Mutating a minibinder against a bacterial OmpR/PhoB-type domain

Target, from a bacterial OmpR/PhoB-type domain-containing protein: MNGLVIDKGRHRVTLHGLELQLTMTEFGILTLLAEKQGWVFSRQQIIDAVRGYDFLVTPRAVDVQIFGLRKKLGDFGTMIETVRGMGYRFKSQEEGNDSL

Starting binder, 93 residues: SEERYARLYDLEEDRFLLEAFVDYPEELRGFVPTTPEMRELIEDFRAAARAARDRFRAAGASPSPAFRAGLRDRQWDRYIAFAARLRELRRRQ

The predicted pose of the binder on its target:
Amino acid sequence: MNGLVIDKGRHRVTLHGLELQLTMTEFGILTLLAEKQGWVFSRQQIIDAVRGYDFLVTPRAVDVQIFGLRKKLGDFGTMIETVRGMGYRFKSQEEGNDSL
Amino acid sequence: SEERYARLYDLEEDRFLLEAFVDYPEELRGFVPTTPEMRELIEDFRAAARAARDRFRAAGASPSPAFRAGLRDRQWDRYIAFAARLRELRRRQ
């Protein structure tokens, strides 16, 4: 846990104690990725997971949402990784520490 | 910082993202603009997105990370303003 706290019941995200203002779609993407760290989700899997919020209708809409989410995460935007040709994943904290 | 964000995105990712800003109005599915103001807002956003994409395409084989970040950040600022204004206009319908 890198100081990122996701409270699903309250739909609240804090990073090092500071609350982040996320849209419903951004919150849905972040929670999806962070709950299965290291797992690669395709753009379609992301769309399916958040379909009930903003009706993301194309894979390119996911890219805009990821860009906005990374920007809100500041220096910790690197925790969301692009896996070229496959989709996106949340960095595994144990895996990232040993990439020497 | 801007240099750190430039390192998040390689050349191909920036190309895909700038193309994605051109496609942004697809998030408007189910919304039918009913006034000239709404149509103009959407078209102005699309025109700016296409211009940024075209500037990226014209920049040659290896535009600098700073140039690419500038295009992304300007299009993001436009997107934020566009979305806020569009949501306001939608409430009036």
């Amino acid at each position: 846990m890198n100081g990122l706290v996701i409270d699903k019941g309250r739909h609240r995200v804090t990073l090092h104690g500071l609350e982040l203002q996320l849209t419903m779609t951004e919150f849905g993407i972040l929670t999806l990725l962070a709950e299965k760290q290291g797992w690669v989700f395709s753009r379609q899997q992301i769309i399916d997971a958040v379909r009930g919020y903003d009706f993301l209708v194309t894979p390119r809409a996911v890219d805009v949402q990821i860009f906005g989410l990374r920007k809100k995460l500041g220096d910790f935007g690197t925790m969301i990784e692009t896996v070229r040709g496959m989709g996106y994943r949340f960095k595994s904290q144990e895996e990232g520490n040993d990439s020497l | 910082s801007e240099e750190r964000y430039a390192r998040l995105y390689d050349l191909e990712e920036d190309r895909f993202l700038l193309e994605a800003f051109v496609d942004y109005p697809e998030e408007l599915r189910g919304f039918v603009p009913t006034t000239p103001e709404m149509r103009e807002l959407i078209e102005d956003f699309r025109a700016a997105a296409r211009a940024a994409r075209d500037r990226f395409r014209a920049a040659g084989a290896s535009p600098s990370p700073a140039f690419r970040a500038g295009l992304r950040d300007r299009q993001w600022d436009r997107y934020i303003a566009f979305a806020a204004r569009l949501r306001e206009l939608r409430r009036r319908q």

The target site centers on a helix bearing hydrophobic Val64 and Phe67 and basic Arg60, Arg70 and Lys71. Around it lie Thr78 and the loop residues Asp54, Phe55, Thr58 and Arg84. All structures and binding effects here are computed, not measured.

1. Q: If we introduce Y5G in the binder's first helix, should we expect an improvement? A: Yes, predicted binding improves. The starting design has no reliable placement on the target, whereas this one settles into place. Gly5 makes no lasting contact, so removing the bulky tyrosine may relieve an obstruction. This design becomes the current lead.

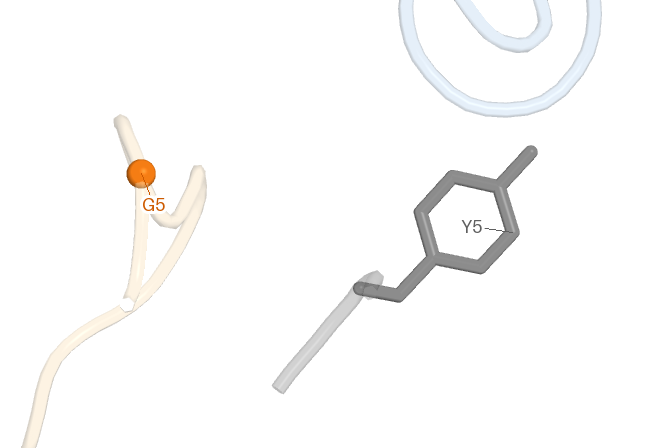
Y5G, with no target residue near enough to draw; close-ups show old side chains in gray, new ones in orange and target residues in blue. In every panel, a dashed line is a polar contact in that particular model; the text goes by what most predictions agree on, which may be fewer bonds.

2. Q: True or false: L8T, in helix 1, weakens binding. A: True, it is predicted to bind more weakly than the current lead. Binder Leu8 rests against target Thr78, and with threonine the binder's placement becomes uncertain. A shorter, more polar side chain probably covers that spot less well.

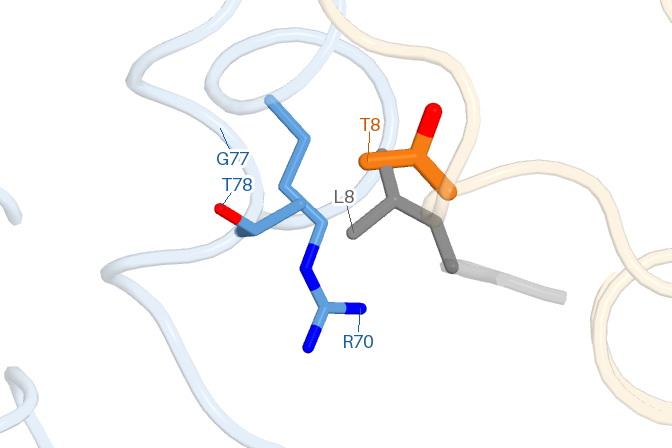
L8T beside target Arg70, Gly77 and Thr78.

3. Q: Is Y9I, in a loop, with A20Q, in helix 2, bad news for binding? A: Yes, predicted binding suffers badly. Binder Tyr9 lies against target Phe67 and Arg70, hydrogen bonding to the latter, while Ala20 meets target Arg60. The variant finds no clear fit. Isoleucine lacks the ring and hydroxyl, and glutamine may crowd Arg60; either could be responsible.

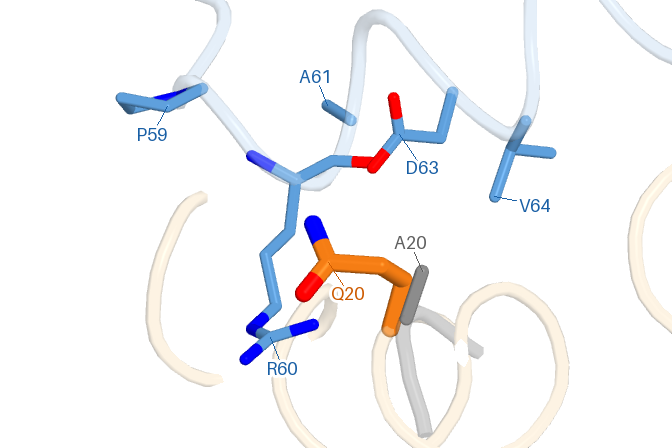
A20Q near target Arg60, Ala61, Asp63 and Val64.

4. Q: Does combining E19D in helix 2 with W76Y and A83I in helix 4 gain or lose affinity? A: It gains predicted affinity. Binder Tyr76 keeps the tryptophan's contacts with target Phe67, Gly68 and Lys71, though not Val64, so a smaller ring seems sufficient. Asp19 now grazes target Arg60, position 83 still has no stable contact, and binder Glu13 gains a hydrogen bond to target Thr82. No mutation can be credited alone, and all three enter the current lead.

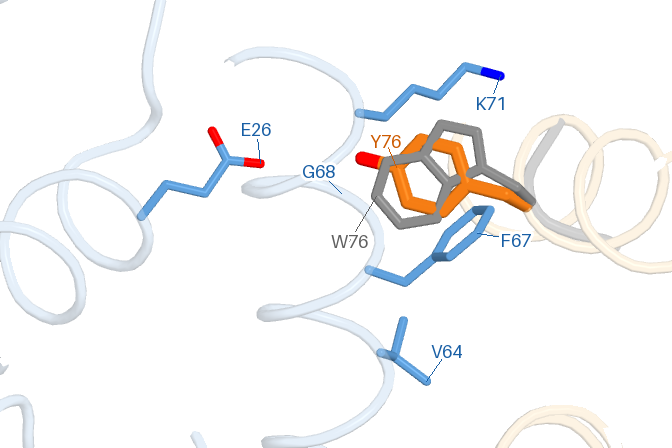
W76Y near target Val64, Phe67, Gly68 and Lys71.

5. Q: What is the expected affinity change for L17Q, in helix 2? A: A large decrease. Binder Leu17 covers target Val64 and Phe67, and with glutamine no dependable complex forms. Burying a polar amide against this hydrophobic patch is probably costly.

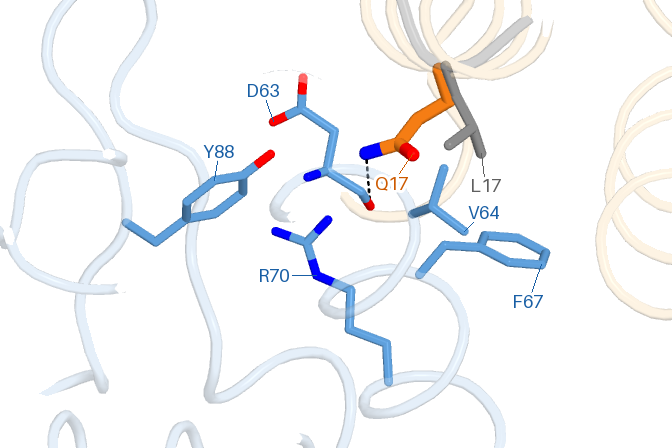
L17Q facing target Asp63, Val64 and Phe67.

6. Q: If we introduce A20E in helix 2 and R87Q in helix 4, should the binder improve? A: No, expect a steep decline. The binder no longer docks convincingly. Glutamine cannot reproduce Arg87's salt bridge to target Asp54, and glutamate may be too large for Ala20's place against target Arg60, despite its complementary charge. The two effects cannot be separated.

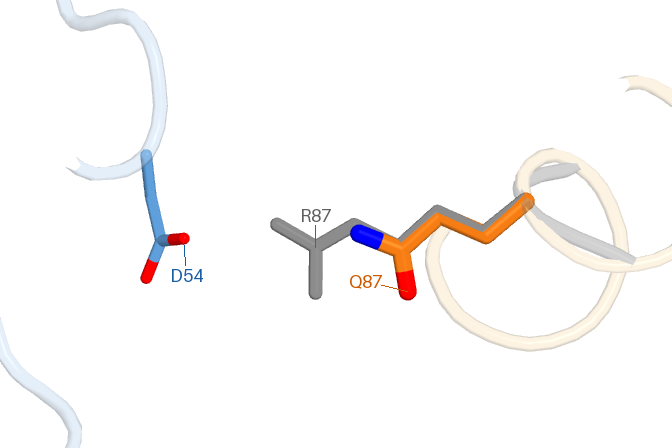
R87Q beside target Asp54.

7. Q: True or false: E12M and E27I in helix 2, with R72H in helix 4, weaken binding. A: True, modelled binding is far weaker. In the current lead, Glu12 forms a salt bridge with target Arg84, Glu27 hydrogen bonds to target Thr58, and Arg72 leans on target Phe67. The variant has no settled position, plausibly in part because methionine and isoleucine cannot make those polar links.

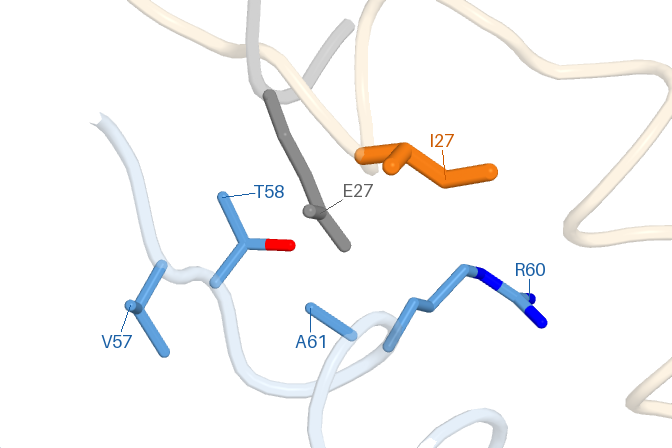
E27I near target Val57, Thr58, Arg60 and Ala61.

8. Q: Is A20L, by itself, bad news for binding? A: Yes, predicted binding falls sharply. Binder Ala20 sits against target Arg60, and leucine leaves the docking unresolved. This spot on helix 2 probably has room only for a small side chain, which also fits the designs carrying glutamine and glutamate there.

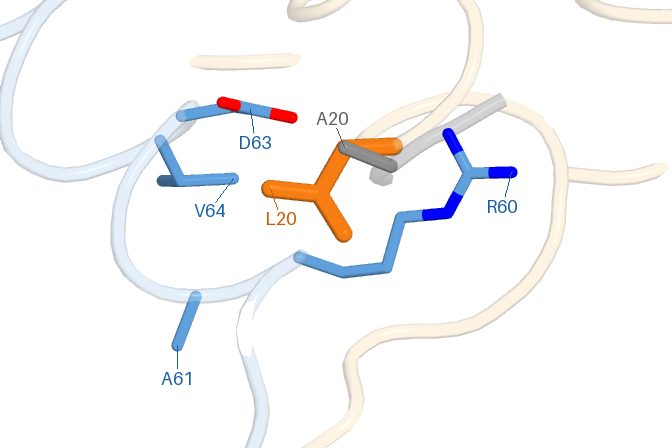
A20L near target Arg60, Ala61, Asp63 and Val64.

9. Q: Tell me whether F16D, in helix 2, gains or loses affinity. A: It gains predicted affinity. Binder Phe16 offers only a backbone hydrogen bond to target Arg60, whereas Asp16 forms a salt bridge with target Arg84. An acid appears to suit this basic neighborhood better than a ring. F16D joins the current lead.

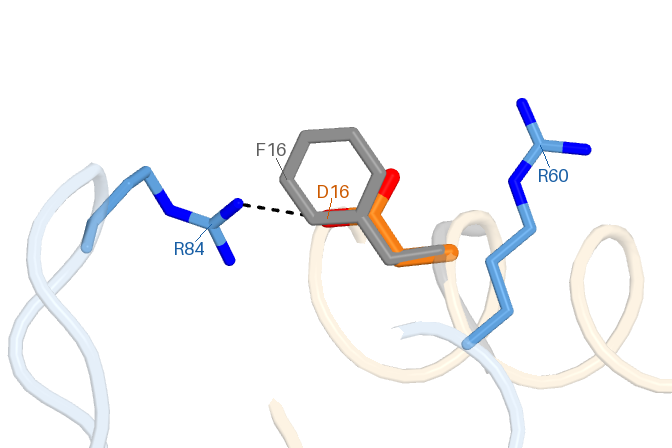
F16D with target Arg60 and Arg84.

10. Q: What affinity change is expected for F21M in helix 2 with P33G in the following loop? A: An increase. Binder Met21 touches target Val64 as phenylalanine does, and position 33 has no lasting contact either way. The binder shifts: its Glu27 reaches target Arg60 and its Arg90 reaches target Phe55, while its Asp10 loses a salt bridge to target Arg84 and its Leu17 leaves target Asp63. Flexibility from either mutation may allow this reseating. Both are carried forward.

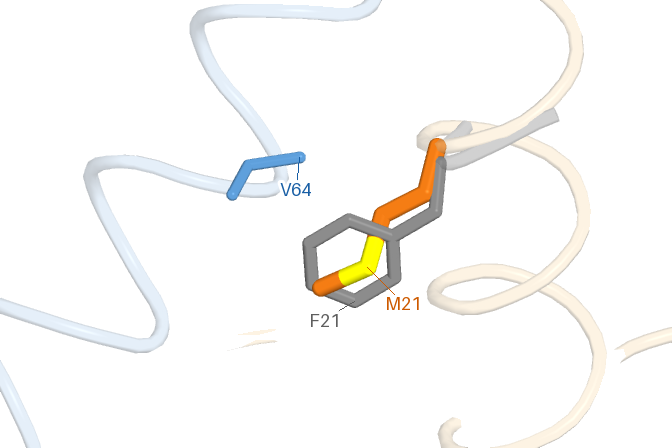
F21M beside target Val64.

11. Q: Should we expect improvement from Y24A and F31Q in helix 2, plus A81R in helix 4? A: No, expect no meaningful change. Binder Ala24 loses tyrosine's hydrogen bond to the target Phe55 backbone but touches target Arg60 and Ala61. Phe31 covers target Val57 and Thr58, whereas Gln31 only brushes Phe55 and Thr58; position 81 stays unengaged. Binder Tyr79 loses its hydrogen bond to target Gln65, but binder Leu28 gains contact with target Leu56 and Thr58, perhaps compensating. The current lead stands.

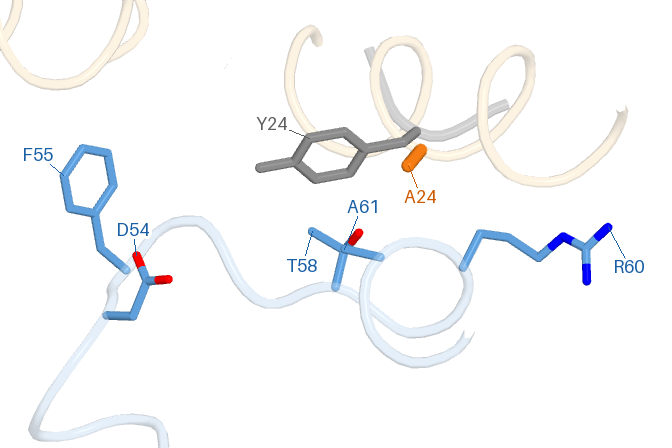
Y24A near target Phe55, Thr58, Arg60 and Ala61.

12. Q: True or false: A47R in helix 3, with I80L and A81R in helix 4, weakens binding. A: False; predicted binding barely shifts. None of these positions holds the target, before or after. Binder Tyr9 releases target Phe67 and Arg70, possibly offset by new links from binder Glu13 to target Arg70 and Thr82, and from binder Arg87 to target Leu56. The mutations are not kept.

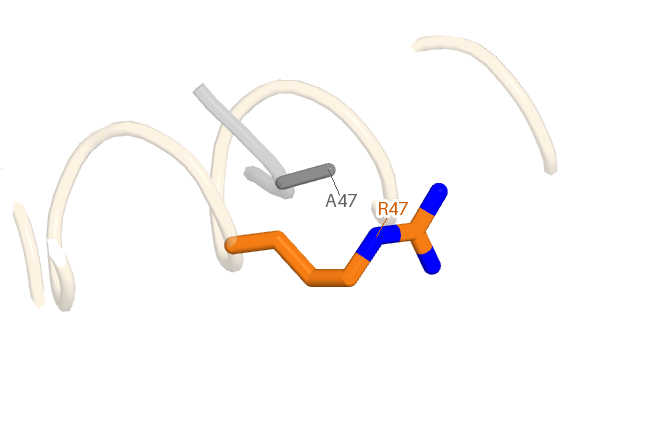
A47R, with no target residue close enough to show.

13. Q: Is Y24A alone bad news for binding? A: No, the prediction is neutral. Again the hydrogen bonds to target Phe55 and Gln65 disappear, and binder Ala24 nestles against target Arg60 and Ala61. This tyrosine seems dispensable, although the current lead retains it.

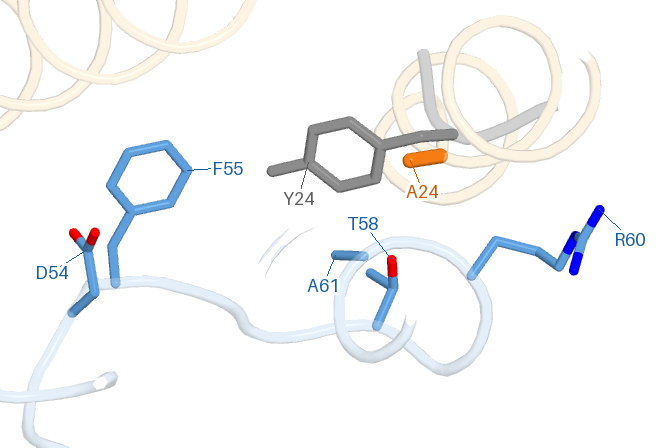
Y24A with target Asp54, Phe55, Arg60 and Ala61.

14. Q: Does E3D, near the binder's N-terminus, with L17A and E27R in helix 2, gain or lose affinity? A: It loses much of its predicted affinity. No trustworthy placement remains. Binder Glu3 has no stable contact to lose, but alanine probably cannot fill Leu17's place on target Val64 and Phe67. Arginine replaces Glu27, the hydrogen bond partner of target Thr58, and may repel target Arg60. Their individual shares are unknown.

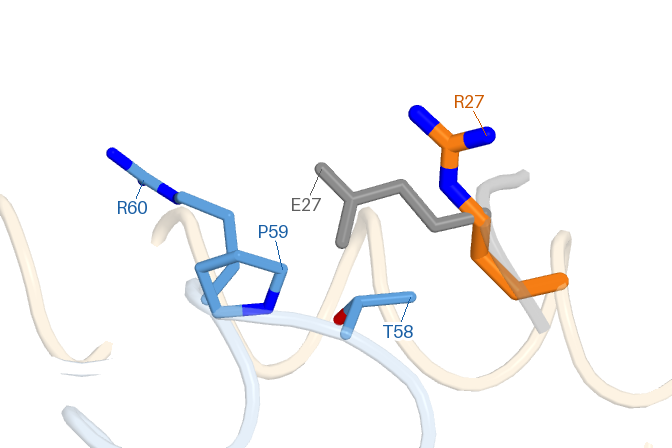
E27R near target Thr58, Pro59 and Arg60.

15. Q: What is the expected affinity change for A61Y, in a binder loop? A: A decrease. Neither side chain engages the target. Binder Tyr9 loses its contact with target Phe67 and hydrogen bond to target Arg70, but design 12 tolerates that, so the contacts leave this result unexplained.

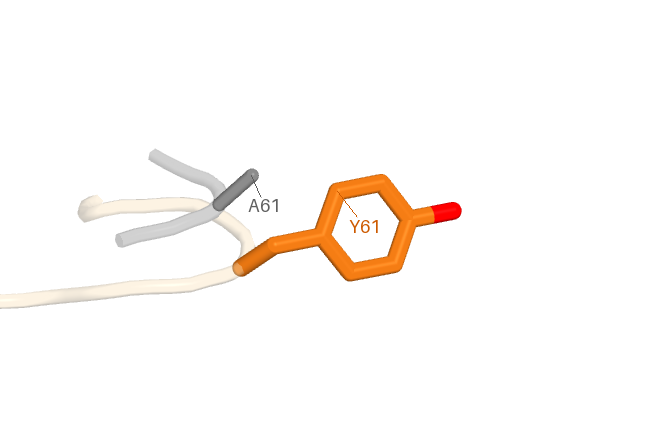
Binder A61Y, with no target residue in drawing range.

16. Q: If we introduce A6Y in helix 1, should the binder improve? A: No, expect little change. Unlike alanine, binder Tyr6 reaches target Gly77 and Thr78, but this peripheral contact apparently adds little. The current lead stays.

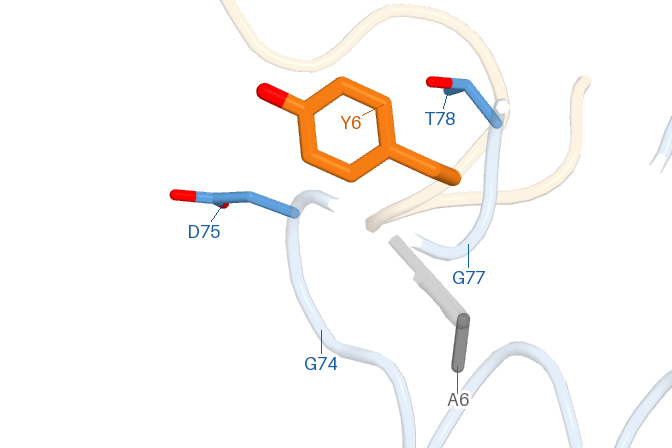
A6Y near target Gly74, Asp75, Gly77 and Thr78.

17. Q: True or false: E3Y near the N-terminus, L8E in helix 1 and E13D in helix 2 together weaken binding. A: True, computed binding is weaker. Binder position 3 remains unengaged, and Asp13 turns a glancing contact with target Arg84 into a salt bridge. However, Glu8 gives up leucine's contact with target Thr78, and binder Tyr9 leaves target Arg70. Losing Leu8 is a plausible cause, given design 2.

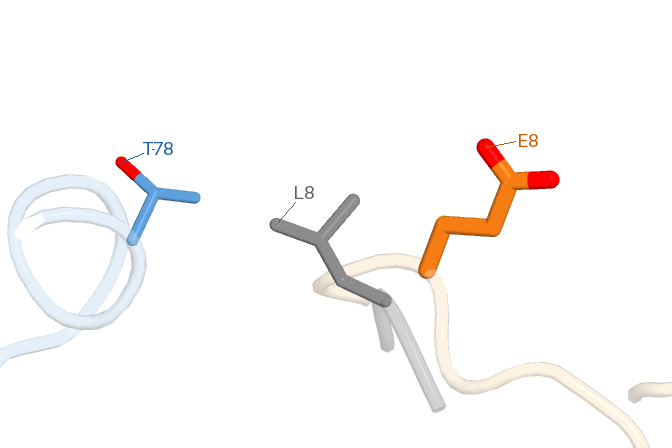
L8E beside target Thr78.

18. Q: Are E13P and D19T, both in helix 2, bad news for binding? A: Yes, predicted binding suffers greatly. Faint contacts from binder Glu13 to target Arg84 and binder Asp19 to target Arg60 vanish, as does binder Tyr9's hold on target Phe67 and Arg70. These losses seem too modest to explain the drop; proline may distort the helix, though it is not tested alone.

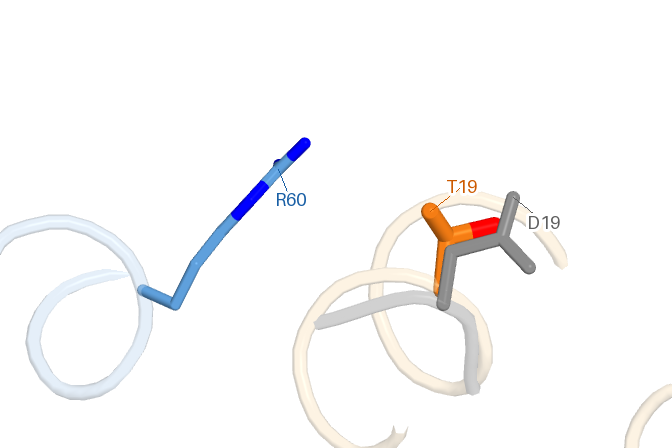
D19T beside target Arg60.

19. Q: Tell me whether A48S, in helix 3, gains or loses affinity. A: Neither; predicted affinity is about the same. Both side chains are small and neither engages the target, which probably explains the tolerance. The mutation is not kept.

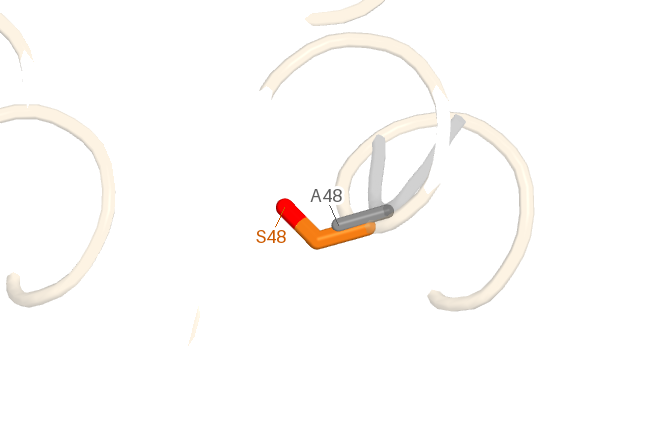
A48S, with no target residue near enough to appear.

The best overall is design 10, carrying Y5G, F16D, E19D, F21M, P33G, W76Y and A83I. It has a confidently modelled interface and is predicted to bind far better than the start.

Final sequence: SEERGARLYDLEEDRDLLDAMVDYPEELRGFVGTTPEMRELIEDFRAAARAARDRFRAAGASPSPAFRAGLRDRQYDRYIAFIARLRELRRRQ

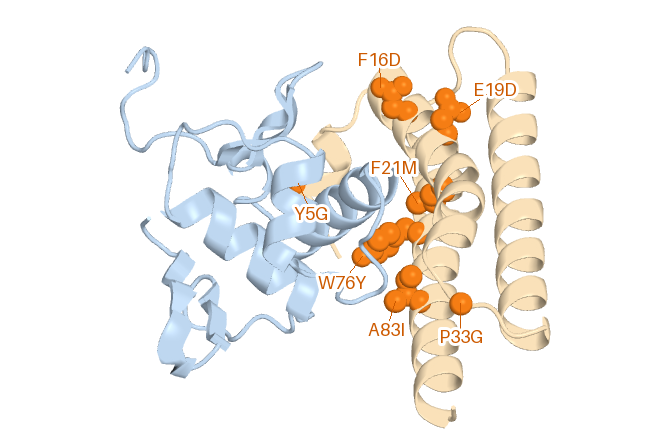
The final complex, with the target pale blue, the binder pale orange and mutated side chains as orange spheres.

What does this target want from a binder? The predictions favor hydrophobic cover for target Val64 and Phe67 from helices 2 and 4, through binder Leu17, supported by Met21, Tyr76 and Tyr79. They also favor a small residue at binder position 20 and leucine at 8. Target Phe55 is surrounded by binder Leu28, Val32, Ile83, Leu86 and Arg90, though their separate contributions are untested.

Around this core, the favored design matches polar partners: binder Asp16 with target Arg84, Asp23 with target Arg60, Glu27 with target Thr58, Asp73 with target Lys71, and Arg87 with target Asp54. The predictions argue against polar residues at binder positions 8 and 17 and bulk at 20. Less certainly, since the evidence comes from combined mutations, they disfavor removing Glu27 or Arg87 and placing proline in helix 2.